A protein surface that mixes oily side chains with acidic and polar ones poses a chemical problem. A binder has to cover the nonpolar parts closely, yet any polar group it buries needs a partner to replace the water it loses. Here that surface belongs to a SnoaL-like domain-containing protein from Fusarium, and the binder is a nanobody.

Target: MLLSHLSIFLFAACGTSCTAPEPHTHDHKEDQTPANQQTYIKPLPCNAIIPAPSEQITSQRFQQFVNDFVVKKDLSGAFSLISSNYINHHPGAEDGPDAAWELLSPIWPNNTFQLRRTLFKGNFGWLNYHSSTAGEIIDKFRWENGCIVEHWDDGEVWPTAVVHEEL

Starting nanobody: QVQLQESGGGLVQAGGSLRLSCAGSGRTSSIFVTAWFRQAPGKEREFVSSIIWKDGITVYRDSVKGRFTIARDNAANAVYLQMNSLKPEDTAVYYCAAPVRSFGSAYWGQGTQVTVSS

Backbone model:
Amino acid sequence: MLLSHLSIFLFAACGTSCTAPEPHTHDHKEDQTPANQQTYIKPLPCNAIIPAPSEQITSQRFQQFVNDFVVKKDLSGAFSLISSNYINHHPGAEDGPDAAWELLSPIWPNNTFQLRRTLFKGNFGWLNYHSSTAGEIIDKFRWENGCIVEHWDDGEVWPTAVVHEEL
Amino acid sequence: QVQLQESGGGLVQAGGSLRLSCAGSGRTSSIFVTAWFRQAPGKEREFVSSIIWKDGITVYRDSVKGRFTIARDNAANAVYLQMNSLKPEDTAVYYCAAPVRSFGSAYWGQGTQVTVSS
């Protein structure tokens, strides 16, 4: 037989044990993030809750959004709290979350985040975090009927006293 | 207020190449990612590729990996999509987009037609 030739092919016996972690090379990038193992499913828009929930319940929903968005990187969970009637402040932007979903869902698993702080007061939530792609971010969210209906992230500063901010 | 303008589309035979450009103007310092999307007649718009401005990390749709290359030019405020080994299935209007940091919007270009003849 070819055994004398194959006695040098330790790879046949050790091929599986000598297989360096080739699967680990592929696993390193895709298995590091739970969201990458979970296919993002685009959620239904947030349904308005009528009558409007209390500030306390809305604050809990805001904390759920924060946890989903930047802690768990569960983009489906985060977007399930966004109204289809989401108001854009930029005149040339499209209404609703669809464009942001299309842009973010393919790339969200590649972001890393460090949560800094949150504040919820009245119908507004503030979220401060570091994004590996965008740097330090302060987001302001307006809530209506248990859903996010408006967002600001440009030039926002952390509020010192939200209730006295009248011009 | 970011405006995006695509260019570089056209007609090319299968196996050919095109280079698309996405030029940004206005308040471009707020752009942190630029993406390419495409929409073929009768189909939904689909993601093609993206690049993160800060560190150059790229993402590709599986069907274009190895054929398309996305790159940035910080000095020109532009992103390019080099499309090689084009197939008739790549025929679409190609859009560049830059998400606003709000969840409800992105800045979109007007699109550029790419047609790949067999």

Every structure and effect described here comes from a predictive model, with no binding measurements behind it. Residues are numbered sequentially along each chain, not by an antibody scheme. Each variant is built on, and compared with, the working design, meaning the best so far. Changes are always to the nanobody, whose binding loops are CDR1, CDR2 and CDR3.

## Positions 27 and 102

Changing Arg27 to Lys in CDR1 and Ser102 to Leu in CDR3 leaves predicted affinity about the same. Neither basic residue at 27 makes steady contact. Leu102 gives up serine's backbone hydrogen bond to target Asp153 and packs against target Leu104 and Trp108, perhaps an even trade. The starting sequence remains the working design.

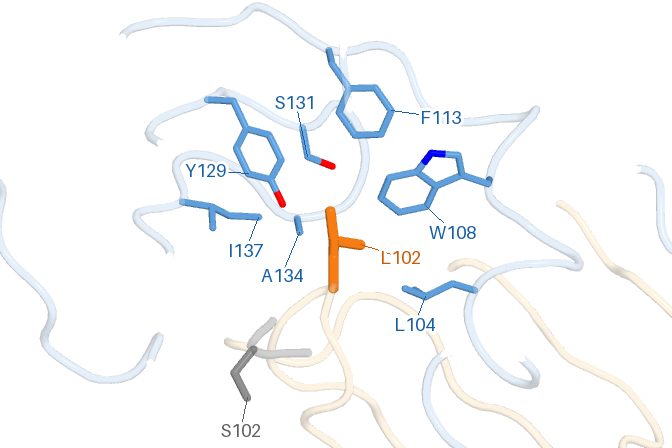
Ser102 to Leu near target Leu104 and Trp108, with the old side chain gray, the new one orange and target residues blue. Each close-up shows one of several predicted models, with close polar atoms joined by dashes; the text goes by what most predictions agree on, which may be fewer bonds.

## Positions 97 and 105

Ala97 to Thr and Ser105 to Asn, both in CDR3, are expected to reduce affinity. Ala97 grazes target Leu103, while Ser105 hydrogen-bonds to target Asn88 and rests against Ala93. The larger replacements may crowd these spots, but the model finds no reliable placement for this variant, which is set aside.

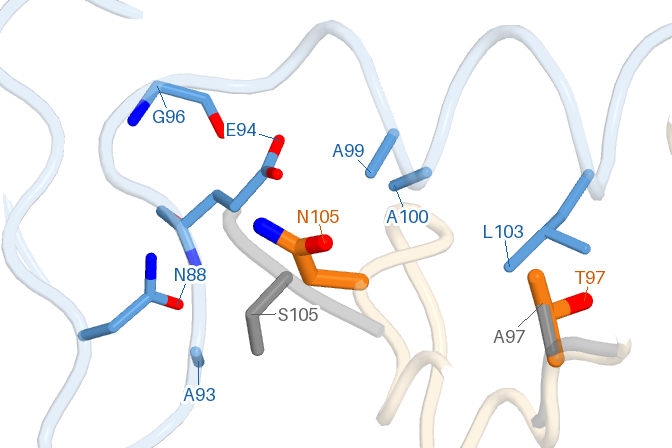
Ser105 to Asn and Ala97 to Thr, laid onto the earlier pose near target Asn88, Ala93 and Leu103.

## Positions 99 and 102

With Pro99 to Met and Ser102 to His in CDR3, the nanobody is more likely to bind, by the model. Proline contacts only target Leu103, whereas flexible, nonpolar methionine also reaches Ala100 and Leu104. His102 exchanges the bond to target Asp153 for one to Ser131 and packs among Trp108, Tyr129 and Ile137. Either change could be responsible, and both enter the working design.

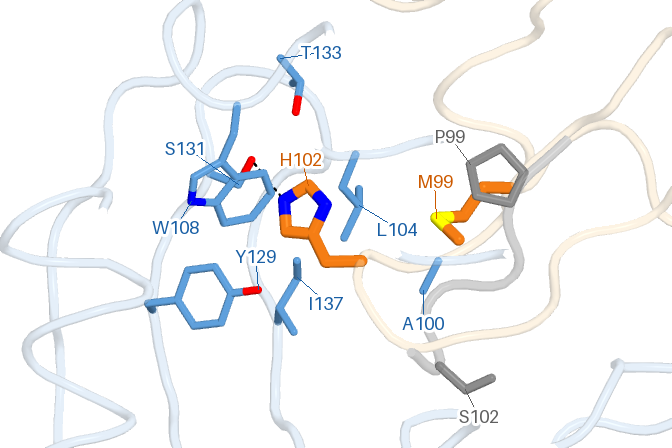
Ser102 to His and Pro99 to Met, with target Ala100, Leu104, Trp108 and Ser131.

## Positions 101 and 102

Expected affinity holds steady with Arg101 to Gly and His102 to Leu. Glycine loses arginine's hydrogen bond to the backbone of target Asp153. Leucine keeps contact with target Trp108 and Tyr129 but cannot bond to Ser131. Neither bond seems essential here, though new packing elsewhere may compensate. The working design stays as it is.

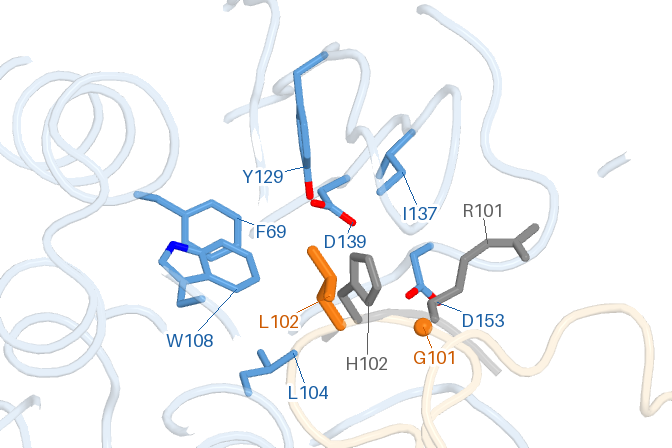
His102 to Leu and Arg101 to Gly, with target Trp108, Tyr129 and Asp153.

## Positions 59 and 103

Val59 to Ile in CDR2, together with Phe103 to Gln in CDR3, makes binding far less likely, by the model, and is dropped. Val59 is peripheral, but Phe103 fills a largely aromatic pocket formed by target Phe65, Phe69, Phe79, Ile82, Phe141 and His151. A polar amide would suit that pocket poorly, making glutamine the likelier cause, although no dependable pose emerges.

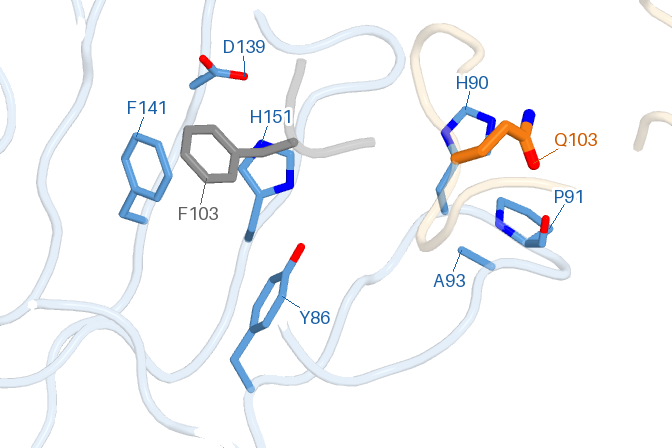
Phe103 to Gln, laid onto the earlier pose near target Tyr86, Phe141 and His151.

## Positions 33 and 55

Val33 to Ala in CDR1 and Asp55 to Asn in CDR2 are expected to enhance affinity. Alanine gives up valine's contact with target Ile107, and position 55 only skims the target either way. The nanobody's Met99 now packs against Ile107, leaving target Ala100 and Leu104, and framework Arg45 gains a salt bridge to target Glu94. The smaller residue at 33 may make room for methionine. Both changes are carried forward.

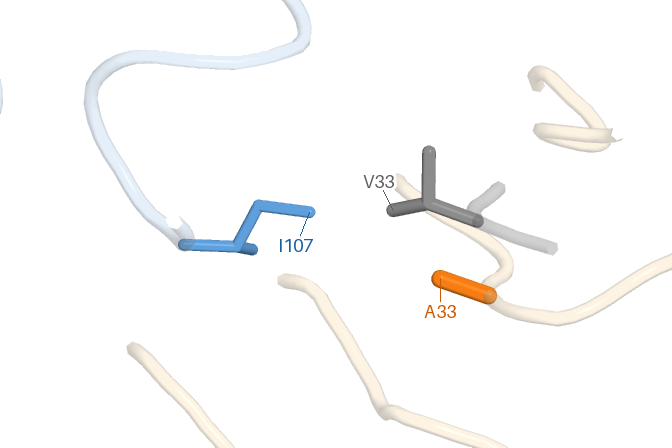
Val33 to Ala beside target Ile107.

## Positions 59 and 105

The variant with Val59 to Thr and Ser105 to Val is less likely to bind, by the model. Thr59 gains a hydrogen bond to target Asn110, but Val105, lacking a hydroxyl, loses the one to Asn88. The salt bridge to target Glu94 and some packing on His90 also disappear. These losses probably outweigh the gain, and neither change is kept.

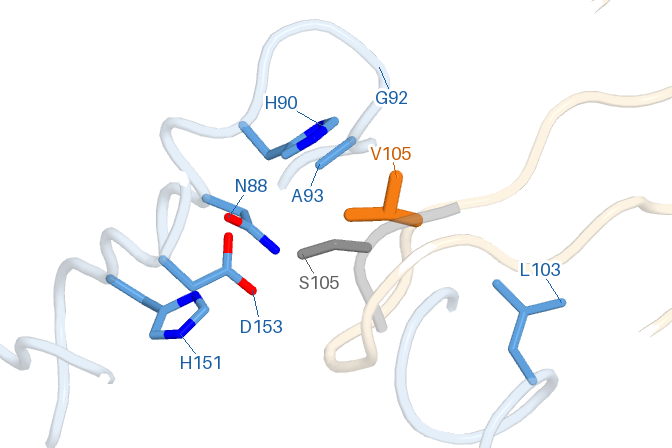
Ser105 to Val among target Asn88, His90 and Ala93.

## Positions 101 and 107

A large drop in affinity is expected from Arg101 to Tyr and Tyr107 to Leu, both in CDR3. Arg101 now sits loosely near target Ile137 and Asp154, while Tyr101 packs against His90 and Asp153. Leu107 loses tyrosine's packing on target His90 and only brushes Pro91 and Gly92. The nanobody shifts, suggesting that a ring at 101 cannot substitute for one at 107. The variant is discarded.

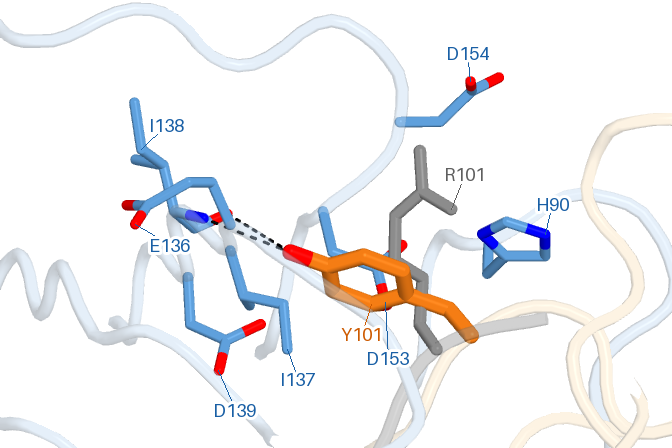
Arg101 to Tyr near target His90, Asp153 and Asp154.

## Positions 101 and 103

Arg101 to His and Phe103 to Trp are expected to reduce affinity and are not adopted. Histidine, like arginine, makes little contact. Tryptophan still occupies the pocket but loses target Phe65, Tyr86 and the backbone hydrogen bond to Asn88. The larger ring may simply fit less well.

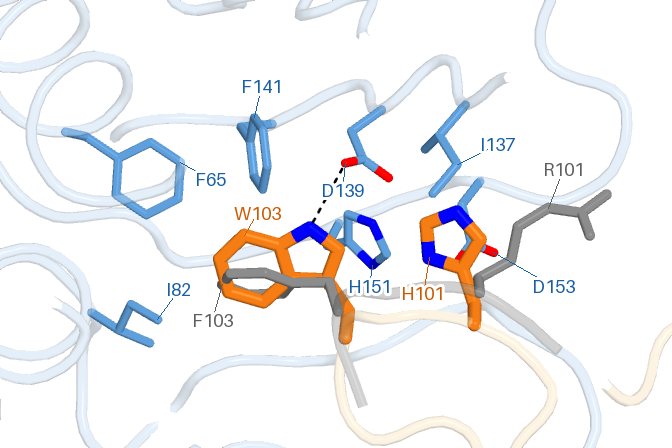
Phe103 to Trp and Arg101 to His, with target Phe65, Ile82, Ile137 and Phe141.

## Positions 55 and 102

Asn55 to Asp and His102 to Ser, both returns to starting residues, make the nanobody far more likely to bind, by the model. Asp55 makes no lasting contact, and neither does His102 in the working design by now. Ser102 packs against target Asp153, Phe103 gains a backbone hydrogen bond to target Asp139, and framework Trp108 meets target Glu94. In this background, serine may let CDR3 seat better, though its effect is not isolated. This becomes the working design.

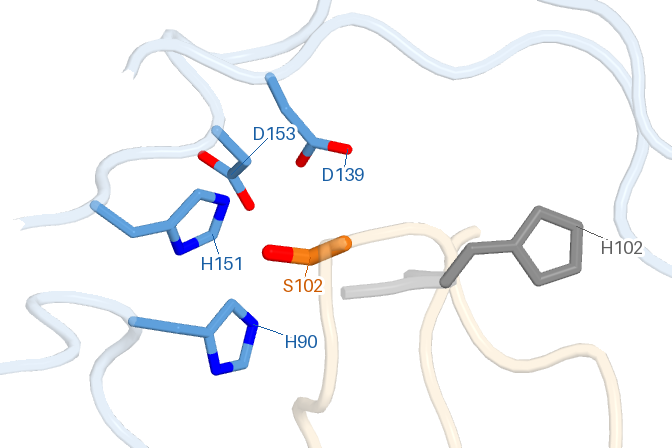
His102 to Ser near target Asp139, His151 and Asp153.

## Positions 33 and 101

Pairing Ala33 to Val with Arg101 to Ser is expected to reduce affinity sharply. Val33 regains target Ile107, and Ser101 trades packing on target Ala134 for a hydrogen bond to Asp153. However, the pose moves: Phe32 leaves target Ile107, and Phe103 loses target Phe79 and its bond to Asn88. The new contacts seem to come at the expense of better ones, so the working design stands.

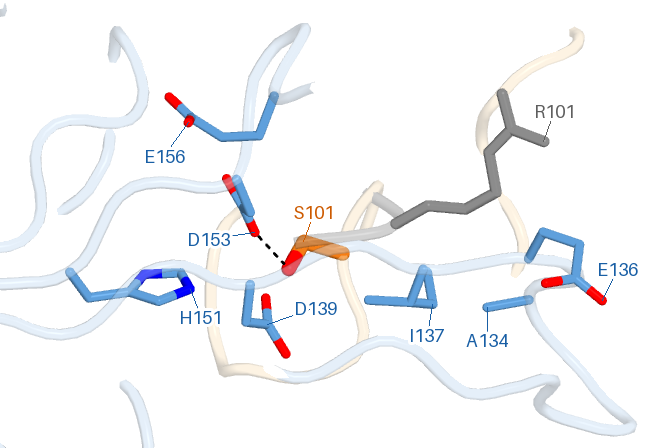
Arg101 to Ser near target Ala134 and Asp153.

## Positions 52 and 104

Binding is much less likely, by the model, after Ile52 to Thr in CDR2 and Gly104 to Phe in CDR3. Position 52 keeps its contact with target Thr133. Where glycine made only light contact, Phe104 pushes against target Phe69, Phe141 and His151. The binder shifts and its Phe103 reaches target Ile107 and Trp108, suggesting that two rings compete for one pocket. Neither change is retained.

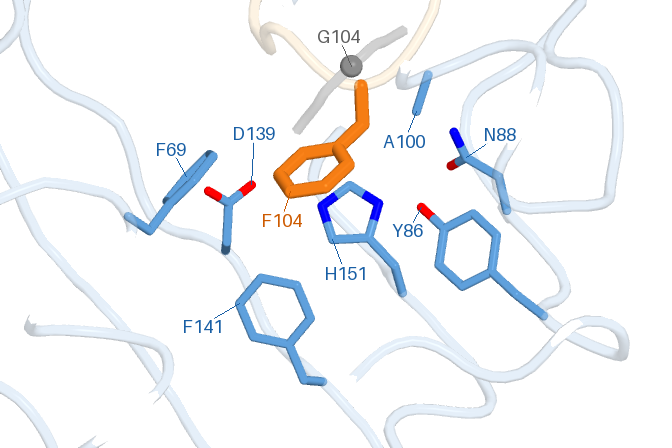
Gly104 to Phe among target Phe69, Asn88, Phe141 and His151.

## Positions 104 and 106

Gly104 to Lys and Ala106 to Lys in CDR3 are expected to reduce affinity greatly. Both original residues lie by target Leu103, a nonpolar neighbor ill suited to long, charged side chains. With no trustworthy pose, that explanation stays tentative. The variant is dropped.

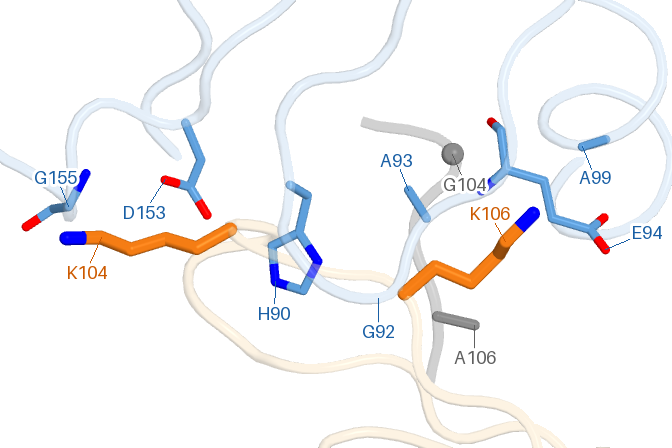
Gly104 to Lys and Ala106 to Lys, laid onto the earlier pose near target His90, Glu94 and Asp153.

## Positions 104 and 106 again

Gly104 to Lys with Ala106 to Leu likewise leaves the nanobody far less likely to bind, by the model, and is rejected. Leucine should suit target Leu103 chemically, yet the model again cannot settle on a placement. The shared Lys104 is the natural suspect, though extra bulk at 106 could also hurt.

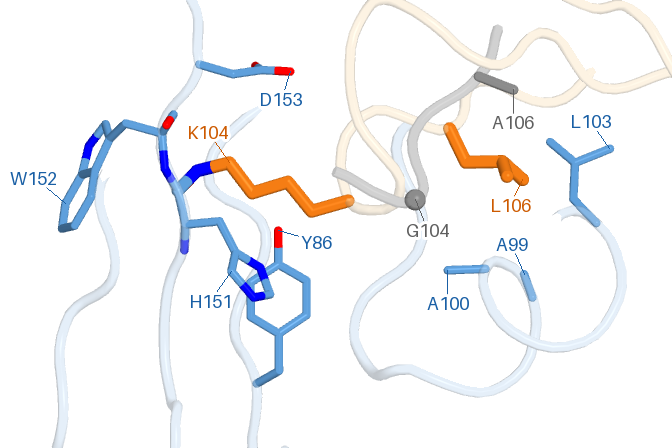
Gly104 to Lys and Ala106 to Leu, with target Ala100, Leu103 and His151.

## Positions 32 and 105

Phe32 to Ala in CDR1 and Ser105 to Asp bring a steep fall in expected affinity. Ala32 keeps target Thr133 and Ala134 but loses Ile107. Asp105 preserves the bond to target Asn88 while placing a negative charge near Asp153. Lost packing and repulsion may both contribute as the pose shifts and Phe103 loses target Phe79 and Leu104. The working design is unchanged.

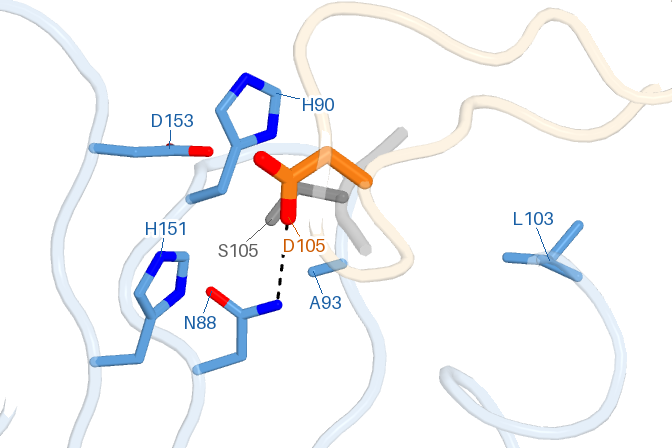
Ser105 to Asp near target Asn88, His90 and Asp153.

## Positions 99 and 105

With Met99 to Gln and Ser105 to Ala, binding becomes far less likely, by the model. Polar glutamine bonds to the backbone of target Leu103 but loses Ile107, and alanine cannot supply serine's bond to Asn88. The nanobody moves, and Phe103 loses its bond to target Asp139. Either change could unsettle CDR3, and neither is kept.

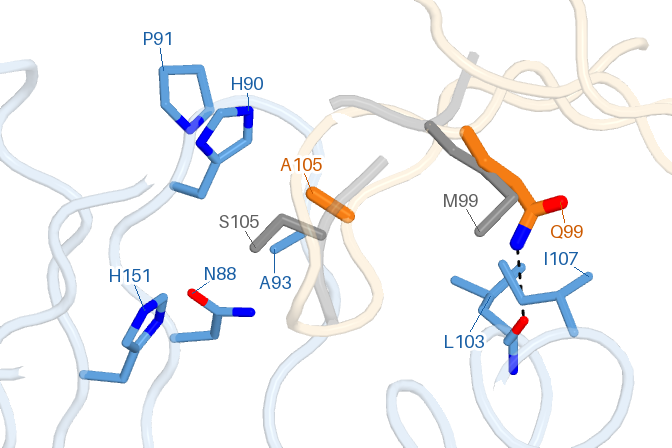
Ser105 to Ala and Met99 to Gln, with target Asn88, His90, Leu103 and Ile107.

## What the target asks of a binder

The best design overall is the one obtained by restoring Asp55 and Ser102: QVQLQESGGGLVQAGGSLRLSCAGSGRTSSIFATAWFRQAPGKEREFVSSIIWKDGITVYRDSVKGRFTIARDNAANAVYLQMNSLKPEDTAVYYCAAMVRSFGSAYWGQGTQVTVSS

It differs from the start only by Val33 to Ala and Pro99 to Met, yet is far more likely to bind, by the model, and has a confidently predicted interface.

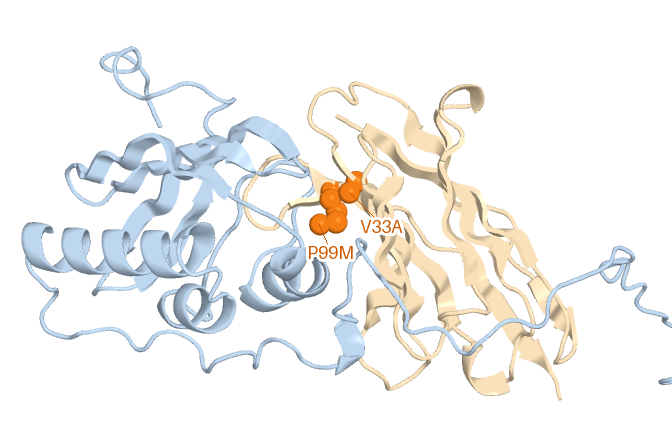
The final complex, with the target pale blue, the nanobody pale orange and the changed side chains as orange spheres.

The predictions favor phenylalanine at nanobody position 103, filling the aromatic pocket while its backbone bonds to target Asn88 and Asp139. Around it they favor small residues: Ser102, Gly104, Ala106 and Ser105, whose hydroxyl can pair with target Asn88. Nonpolar Met99, accompanied by a small Ala33, covers target Leu103 and Ile107. Phe32 also meets target Ile107, and Tyr107 lies against target His90. The framework contributes too, with Phe37 and Phe47 on the target's helical surface and Arg45 pairing with its Glu94 and Glu102.

The predictions argue against a polar or larger residue at 103, bulk or charge at 104, an acid at 105 near target Asp153, and new contacts that displace CDR3. Because changes came in pairs, these preferences for individual positions remain inferences.